Sequence Variants of an Antibody Fv Against an RNA-Binding S4 Domain Protein

The target is the RNA-binding S4 domain-containing protein from Candidatus Aminicenantes bacterium.

Target sequence: MITSHIPLIDFLVNQNIFPSRAEAKRTIRQGGIYLDGERIKDIAFIIDFKEKSEFILKIGKKKFYKILKHK

Starting antibody Fv, with heavy chain (HC) and light chain (LC) each numbered sequentially: VH: QVQLVQSGAEVKKPGSSVKVSCKASGGSLSNSIIGWVRQAPGQGLEWVGSVNVVIGIPNYARKFQGRVTITADKSSNIAYMELTSLRFEDTAVYYCARKKISKNGDFLTINLNDRFVWGQGTTVTVSS VL: QSALTQPPSASGSPGQSVTISCTGTYNDISGGFVVSWYQQHAGKVPKLMIFEDDKRLSGVPDRFSGSKSGNTASLTVSGLQAEDEADYYCSSWDIGLNGLVFGGGTKLTVL

The predicted pose of the binder on its target:
């Protein structure tokens, strides 16, 4: 199956934002990740890149990542 | 414009290690993702892994996990790829490639569609 | 197997048009991830020709054009010349790999 979606945890590790899935999971459980201003509560959260062309991740207190697919 | 200049050709024995360098000029590596691609003789292009230079966290393709280390030294403006436990199958041209990251205060912007600028390649030959 | 599928070869006579396809097998290029095309002459480094699906890099002749429809990208070489004989690779970003994925390459022969 060809797909454009990925679990947020895997995306964060793949983008070099977290060193491991365990650290990303721990941070989600601690309420430390926001996507477009909304707290991510589910460690199984999935990003669908057909639906999102850009979004902002807030990680911890001061780290912001703007992710986009822009021509 | 950032240009990437790689270290010279290497001839190595099986079981040894190689460390290829990739120096940026005309700009800084500091706001970069540096990726590495290889091409074995008569074969296609294969992604090895990358490092986000701002954060310093690498990511490696599964095939190379455990044998590759990708790093960057911001002060010297040089990125490195080290491959250990070399096999004959590791004979290839190794390319570094750079994607820019935009930094504005606390925001890092990564465009997944931005193109990479490539280095000239480094030939690594594994021969006994 | 590559997540981008290209025919292994293509050919044409001087002056003809040849189209090389690149279809996502495990990578969804219809989802907004752009395709690039690289030309590689024997013994040379790959040269970026087309980026963002259909934009030519400066210095690339306008007889090279790219397009994308659905999950298939295409490189068309019109007015084929002997110097166009080379290997051509498509590439795109692979979310799962967090890196570039490449097609297997197409050897273009000018008859």
């Amino acid at each position: 199956m060809i797909t454009s979606h990925i679990p947020l945890i895997d995306f964060l590790v793949n983008q070099n934002i977290f060193p491991s899935r365990a650290e990303a999971k721990r941070t989600i459980r601690q309420g430390g990740i926001y996507l477009d201003g909304e707290r991510i509560k589910d460690i199984a959260f999935i990003i669908d890149f057909k639906e999102k062309s850009e979004f902002i991740l807030k990680i911890g207190k001061k780290k912001f990542y703007k992710i986009l697919k822009h021509k | 414009q950032v240009q990437l200049v790689q270290s010279g050709a290497e001839v190595k024995k099986p079981g040894s290690s190689v460390k290829v360098s990739c120096k940026a000029s005309g700009g800084s590596l500091s706001n970069s993702i540096i990726g590495w691609v290889r091409q074995a003789p008569g074969q296609g292009l294969e992604w090895v892994g990358s490092v986000n230079v701002v954060i310093g966290i690498p990511n490696y393709a599964r095939k190379f996990q455990g044998r590759v280390t990708i790093t960057a030294d911001k002060s010297s403006n040089i990125a490195y790829m080290e491959l250990t436990s070399l096999r004959f199958e590791d004979t290839a041209v190794y390319y570094c490639a750079r994607k820019k990251i935009s930094k504005n205060g606390d925001f890092l912007t990564i465009n997944l569609n931005d193109r990479f600028v490539w280095g000239q390649g480094t030939t690594v030959t594994v021969s006994s | 197997q590559s997540a981008l599928t290209q025919p292994p070869s293509a050919s044409g006579s001087p002056g003809q048009s040849v189209t090389i396809s690149c279809t996502g097998t495990y990578n969804d290029i219809s989802g907004g991830f752009v395709v690039s095309w690289y030309q590689q002459h024997a013994g040379k480094v790959p040269k970026l020709m087309i980026f963002e699906d259909d934009k030519r890099l400066s210095g690339v002749p306008d007889r090279f054009s790219g397009s994308k429809s659905g999950n298939t990208a295409s490189l068309t070489v019109s007015g084929l010349q002997a110097e166009d004989e080379a290997d051509y690779y498509c590439s795109s970003w692979d979310i799962g790999l967090n890196g570039l994925v490449f097609g297997g390459g197409t050897k273009l022969t000018v008859l």

Every structure and every binding outcome below is computed by a prediction model; nothing has been measured in the lab.

The first variant puts threonine in place of LC Asn98, in CDR-L3. It is a far better predicted binder than the starting design and becomes the parent sequence. Asn98 packs against target Asn14 and Gln15, and its side chain hydrogen-bonds to Gln15 and to the backbone of Asn14. Thr98 keeps only a slight contact with Asn14. The local change therefore does not explain the gain. Contacts appear elsewhere: HC Ser50 hydrogen-bonds to target Asn16, and HC Leu112 now reaches Phe11 and Gln15. These may be part of the reason.

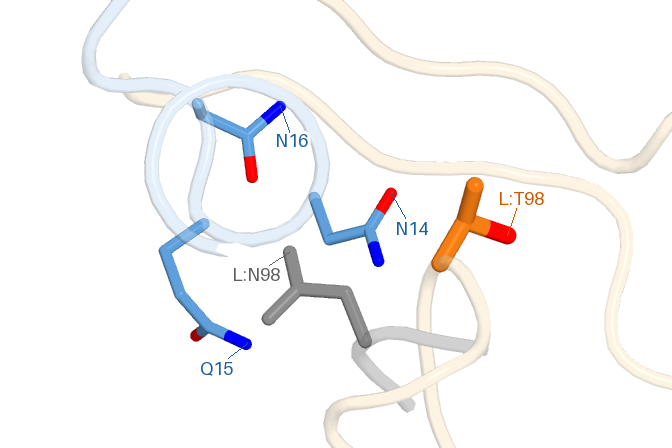
Threonine in place of LC Asn98, with target Asn14, Gln15 and Asn16 in blue, the old side chain in gray and the new one in orange. Here and below, any dashes link polar atoms that lie close in one sampled model; some don't hold up in repeat predictions, and the text doesn't count them.

Next comes tyrosine in place of LC Leu100, at the end of CDR-L3. This variant falls far below the parent sequence in silico, so it is set aside and the parent stays as it was. Neither Leu100 nor Tyr100 has a steady contact with the target. The one recorded loss is distant: the salt bridge between LC Asp28 and target Lys50 disappears. Losing a charge pair may contribute, but the contacts leave most of the drop unexplained.

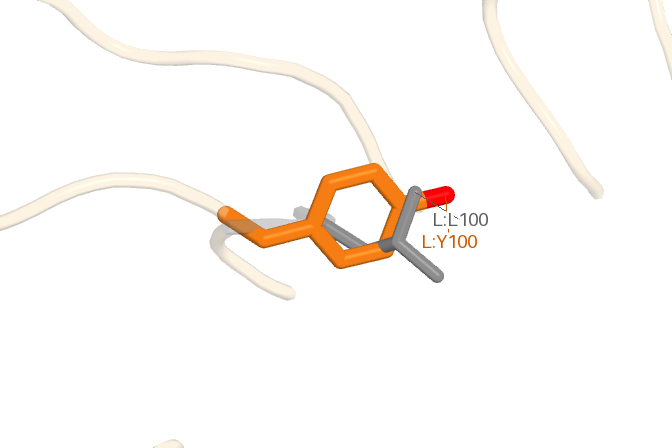
Tyrosine in place of LC Leu100, with no target residue close enough to be drawn.

In CDR-L1, the substitution is tyrosine in place of LC Gly31. The result is a poorer predicted binder, and the parent sequence is kept. Gly31 uses its backbone to hydrogen-bond to target Lys69. That bond is lost, and Tyr31 makes only a glancing contact with Ser4. The Asp28 to Lys50 salt bridge goes too. A likely reason is size: a large side chain replaces none at all at a position that works through its backbone.

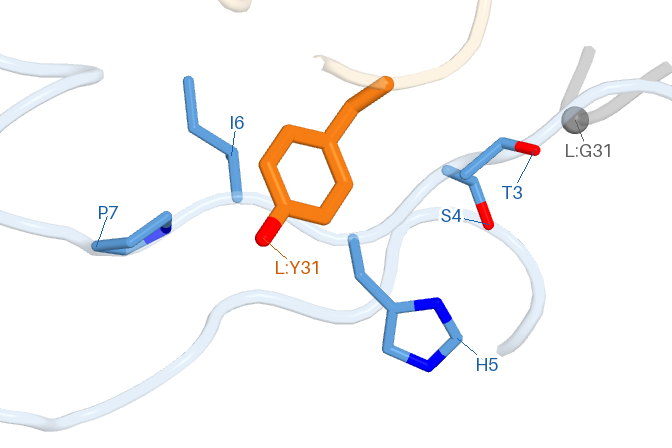
Tyrosine in place of LC Gly31, with the old binder laid onto the new pose and target Thr3, Ser4, His5, Ile6 and Pro7 drawn.

On the heavy chain, threonine in place of Ile57 alters the middle of CDR-H2. The variant underperforms the parent sequence by a wide margin in silico and is not carried forward. Ile57 packs on target Asn16, Phe18 and Pro19, and its backbone hydrogen-bonds to Asn16. Thr57 keeps the backbone bond and the packing on Asn16 and Pro19 but loses Phe18. Threonine is smaller and more polar than isoleucine, which probably suits this greasy patch less well.

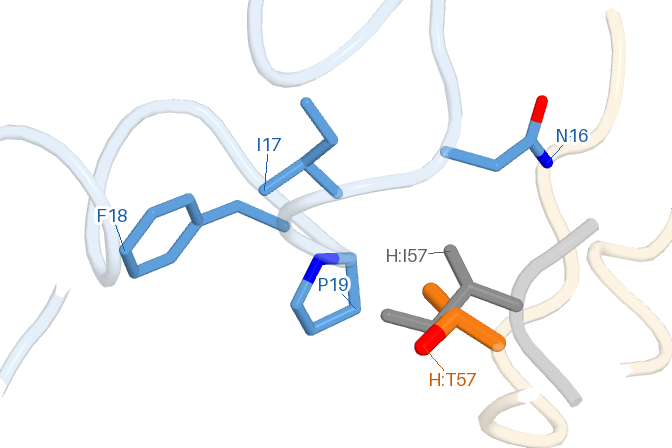
Threonine in place of HC Ile57, beside target Asn16, Ile17, Phe18 and Pro19.

Two substitutions now come together: alanine in place of HC Pro58, in CDR-H2, and lysine in place of LC Asp94, in CDR-L3. The pair is a far poorer predicted binder, and the parent sequence stands. Both positions touch the target only lightly, before and after: residue 58 near Asn16, and residue 94 near Thr3 as aspartate but near Asn14 as lysine. Yet the whole binder shifts. Leu112 loses Gln15, Asp28 loses Lys50, and HC Asn113 replaces HC Asn111 in hydrogen-bonding to the backbone of His70. Reversing a charge against a lysine-rich target may hurt, but the pair cannot be separated.

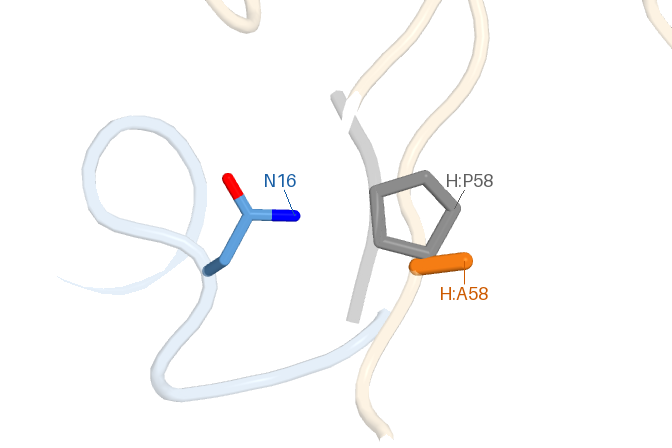
Alanine in place of HC Pro58, with target Asn16 drawn.

Another pair follows: arginine in place of HC Asn113, in CDR-H3, and tyrosine in place of LC Asp94. It falls far short of the parent sequence in silico and is dropped. Asn113 packs on target Lys69; Arg113 packs on Lys69 and His70. Tyr94 still only grazes Thr3. LC Phe33 loses its packing on Phe49 and Lys69, while HC Asn52 gains a side-chain hydrogen bond to the backbone of Asn16. Placing a positive charge beside Lys69 is plausibly unfavorable, though Tyr94 may share the blame.

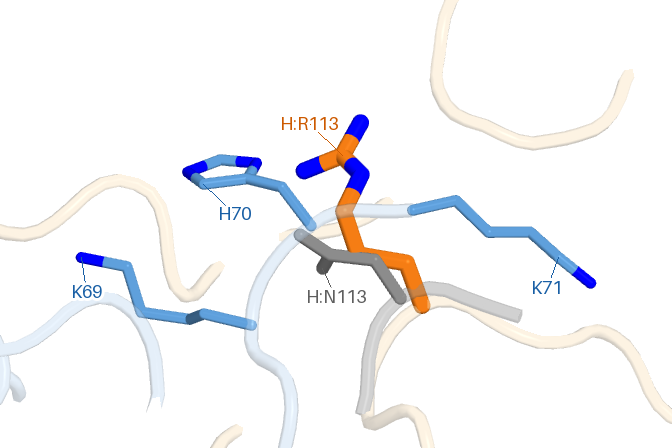
Arginine in place of HC Asn113, near target Lys69, His70 and Lys71.

The same heavy-chain position is tested with tyrosine in place of HC Asn113, together with methionine in place of LC Thr98. Again the predicted binder is far poorer, and the parent sequence remains. Tyr113 still packs on Lys69, and Met98 packs more firmly on Asn14 than Thr98 does. Elsewhere, Gly31 loses its backbone bond to Lys69, Asp28 loses Lys50, and LC Val34 loses Lys71. LC Lys55 also comes close to target Lys71, and those like charges should repel. Which substitution matters more is unknown.

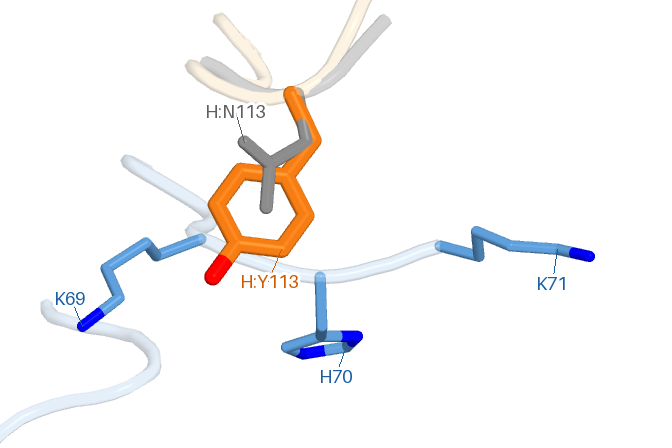
Tyrosine in place of HC Asn113, near target Lys69, His70 and Lys71.

A subtler substitution in CDR-H2 is glutamine in place of HC Asn52. It underperforms the parent sequence in silico, and the parent is retained. Both side chains pack on target Asn16. The recorded difference lies next door, where HC Ile55 loses its packing on Ile17. Glutamine has the same chemistry as asparagine but is longer, and the extra length may disturb its neighbor.

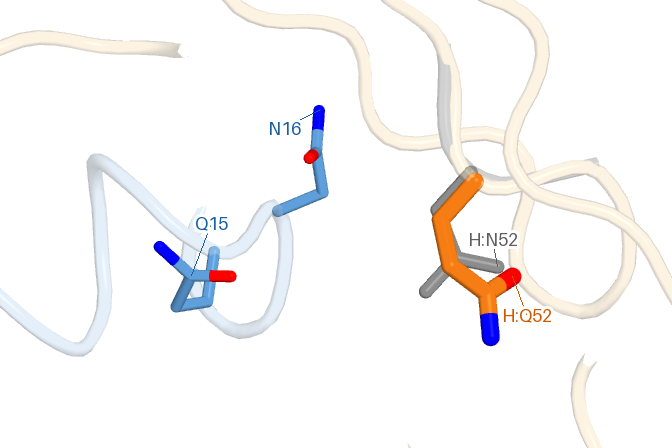
Glutamine in place of HC Asn52, with target Gln15 and Asn16 drawn.

Back in CDR-L1, valine in place of LC Gly32 gives a far poorer predicted binder, which leaves the parent sequence unchanged. Gly32 lightly touches target Lys69, whereas Val32 packs on Ser4. More contacts arise around it: LC Ile29 and Asp94 both pack on Ile2. Against these, Phe33 loses target Phe49. The added bulk may disturb the neighboring phenylalanine, and the case shows that a longer contact list need not mean stronger predicted binding.

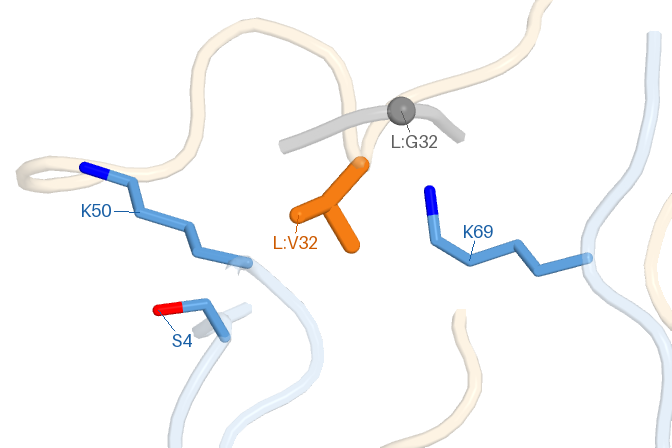
Valine in place of LC Gly32, with target Ser4, Lys50 and Lys69 drawn.

The next pair is valine in place of HC Leu112, in CDR-H3, and proline in place of LC Asn27, in CDR-L1. It is far worse than the parent sequence as a predicted binder, and the parent holds. Leu112 packs on target Phe11, Gln15, Phe49 and Ile67, and its backbone pairs with that of Leu68; Asn27 only brushes Thr3. For the variant, the model does not settle on a reliable placement, so no new contacts can be read. Valine is smaller than leucine and may fill this largely hydrophobic site less well, but proline's part is not isolated.

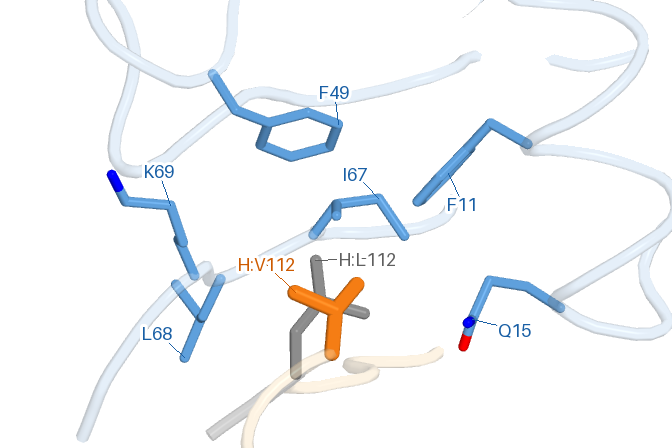
Valine in place of HC Leu112, with target Phe11, Gln15, Phe49, Ile67, Leu68 and Lys69 drawn.

In CDR-L3, serine in place of LC Trp93 leads to a far poorer predicted binder, and the parent sequence stays. Trp93 packs on target Gln15; Ser93 has no steady contact. Leu112 also loses Gln15, and Gly31 loses its backbone bond to Lys69. Some hydrogen bonds form elsewhere, including one from Asn113 to the backbone of His70, as the one from Asn111 is lost. The simplest inference is that a small polar side chain cannot replace the broad aromatic surface of tryptophan.

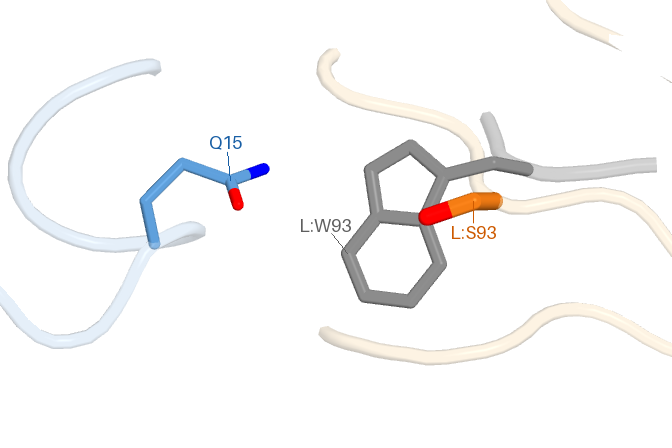
Serine in place of LC Trp93, with target Gln15 drawn.

Proline in place of LC Asp53, in CDR-L2, is combined with valine in place of LC Thr98. This variant underperforms in silico, and the parent sequence is kept. Asp53 forms a salt bridge with target Lys71, and Pro53 touches nothing steadily. Val98 grazes Asn14 much as Thr98 does. Asp28 loses Lys50, and Val34 loses Lys71. Proline carries no charge to pair with lysine, a likely part of the loss, although the valine cannot be cleared.

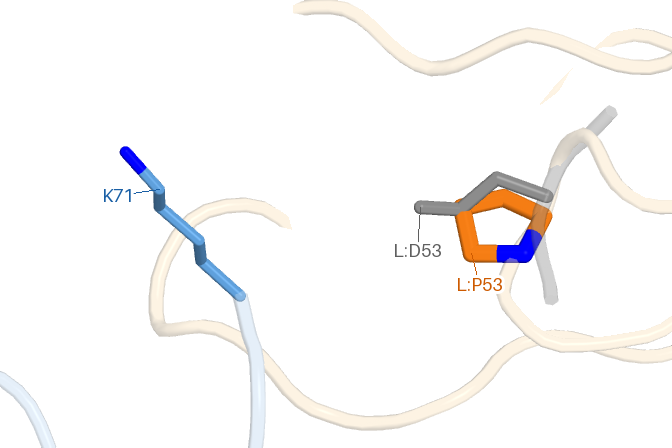
Proline in place of LC Asp53, with target Lys71 drawn.

Two CDR-H3 substitutions are made at once: tyrosine in place of HC Thr109 and isoleucine in place of HC Asn111. Together they make a far poorer predicted binder, so the parent sequence goes on. Tyr109 packs on target Lys66 and Leu68, just as Thr109 does. Ile111 packs on Leu68 and His70 but gives up the side-chain hydrogen bond to the backbone of His70. An isoleucine side chain cannot form such a bond, which may matter here, but the two effects remain entangled.

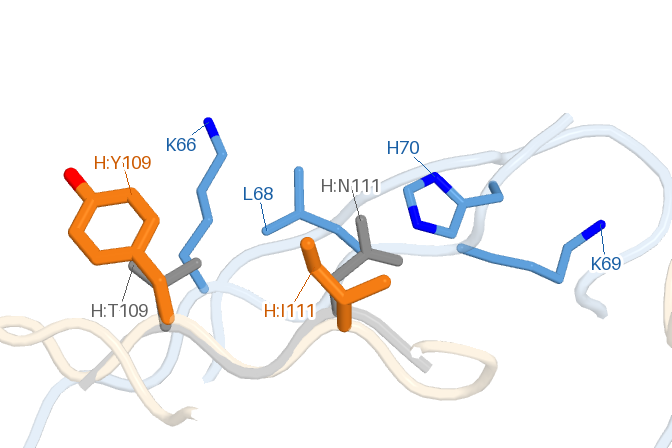
Tyrosine in place of HC Thr109 and isoleucine in place of HC Asn111, with target Lys66, Leu68, Lys69 and His70 drawn.

Tyrosine in place of HC Asn59, in CDR-H2, is paired with aspartate in place of LC Phe33, in CDR-L1. The parent sequence outperforms this variant by far in silico and is retained. The Asn59 side chain hydrogen-bonds to the backbone of target Val13; Tyr59 packs on Val13 instead. Phe33 packs on Phe49 and Lys69, while Asp33 forms a salt bridge with Lys69 and abandons Phe49. The new charge pair may not repay the lost hydrophobic contact, but the tyrosine could equally be responsible.

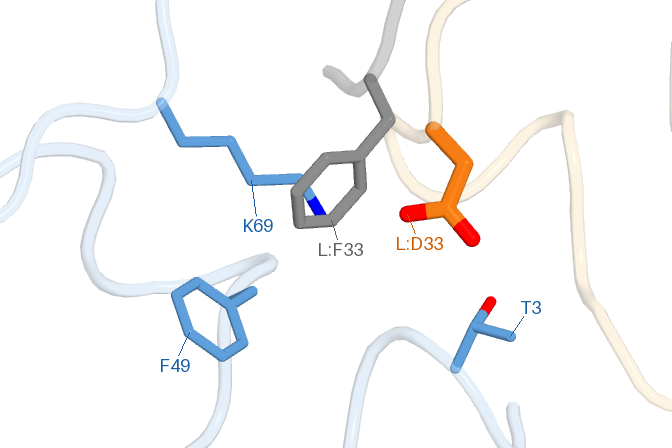
Aspartate in place of LC Phe33, with target Thr3, Phe49 and Lys69 drawn.

In the center of CDR-H3, methionine in place of HC Leu108 joins leucine in place of HC Ile110. The outcome is a poorer predicted binder, and the parent sequence stays. All recorded contacts persist: residue 108 pairs through its backbone with target Phe64 and Lys66 and packs on Tyr65, while residue 110 pairs with Lys66 and Leu68 and packs on Ile67. The contacts offer no explanation.

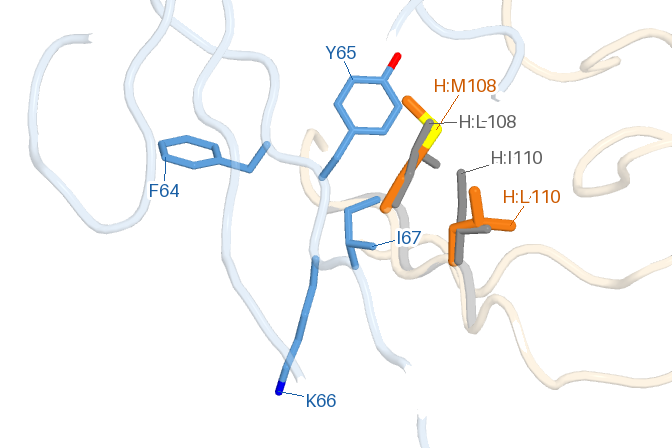
Methionine in place of HC Leu108 and leucine in place of HC Ile110, with target Phe64, Tyr65, Lys66 and Ile67 drawn.

Isoleucine in place of HC Leu108 is then combined with valine in place of LC Ile95, in CDR-L3. This variant outperforms the parent sequence in silico and becomes the new parent. Ile108 keeps the backbone pairing with Phe64 and Lys66 and the packing on Tyr65. Ile95 packs on target Thr3, Ile6 and Phe49 and hydrogen-bonds through its backbone to Asn14; Val95 packs only on Met1. The contacts do not account for the improvement, and neither substitution can claim it alone.

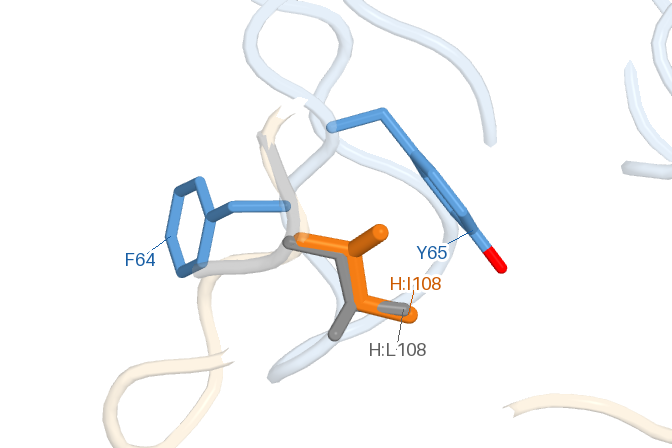
Isoleucine in place of HC Leu108, with target Phe64 and Tyr65 drawn.

The best design overall carries LC Thr98, HC Ile108 and LC Val95, and it is a far better predicted binder than the starting design.

Final sequence: VH: QVQLVQSGAEVKKPGSSVKVSCKASGGSLSNSIIGWVRQAPGQGLEWVGSVNVVIGIPNYARKFQGRVTITADKSSNIAYMELTSLRFEDTAVYYCARKKISKNGDFITINLNDRFVWGQGTTVTVSS VL: QSALTQPPSASGSPGQSVTISCTGTYNDISGGFVVSWYQQHAGKVPKLMIFEDDKRLSGVPDRFSGSKSGNTASLTVSGLQAEDEADYYCSSWDVGLTGLVFGGGTKLTVL

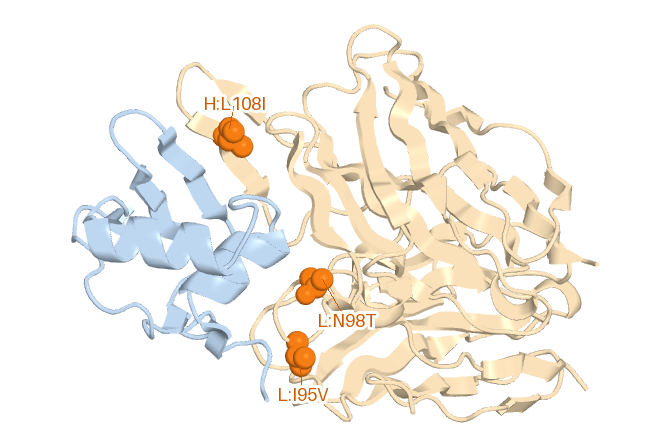
The whole final complex, with the target in pale blue, the binder in pale orange and the side chains that differ from the start as orange spheres.

What does this target want from a binder? The predictions favor a CDR-H3 that lies along the target strand from Lys63 to Leu68, with HC residues 106, 108, 110 and 112 pairing backbone to backbone. Within it, isoleucine is favored at 108, though only as part of a pair, and leucine at 112 suits the hydrophobic surface of Phe11, Phe49 and Ile67. Asparagine is the safer choice at 111 and 113; every replacement tried there fares far worse, but always alongside another substitution.

In CDR-H2, the predictions favor a greasy isoleucine at 57, facing Phe18 and Pro19, and the shorter asparagine over glutamine at 52. On the light chain, they favor glycine at 31 and 32, tryptophan at 93, leucine at 100 and threonine at 98. Phenylalanine at 33, and aspartate at 53 to pair with Lys71, also look worth keeping, on less certain evidence because their replacements were tested in pairs. The same caution applies to aspartate at 94, where lysine and tyrosine both appear in far poorer variants.

What the predictions advise against is bulk at the CDR-L1 glycines, small polar side chains where Ile57 and Trp93 pack, and, more tentatively, extra positive charge near the target's lysines. Contact lists are only a partial guide: the clearest single gain, threonine at LC 98, comes with fewer local contacts.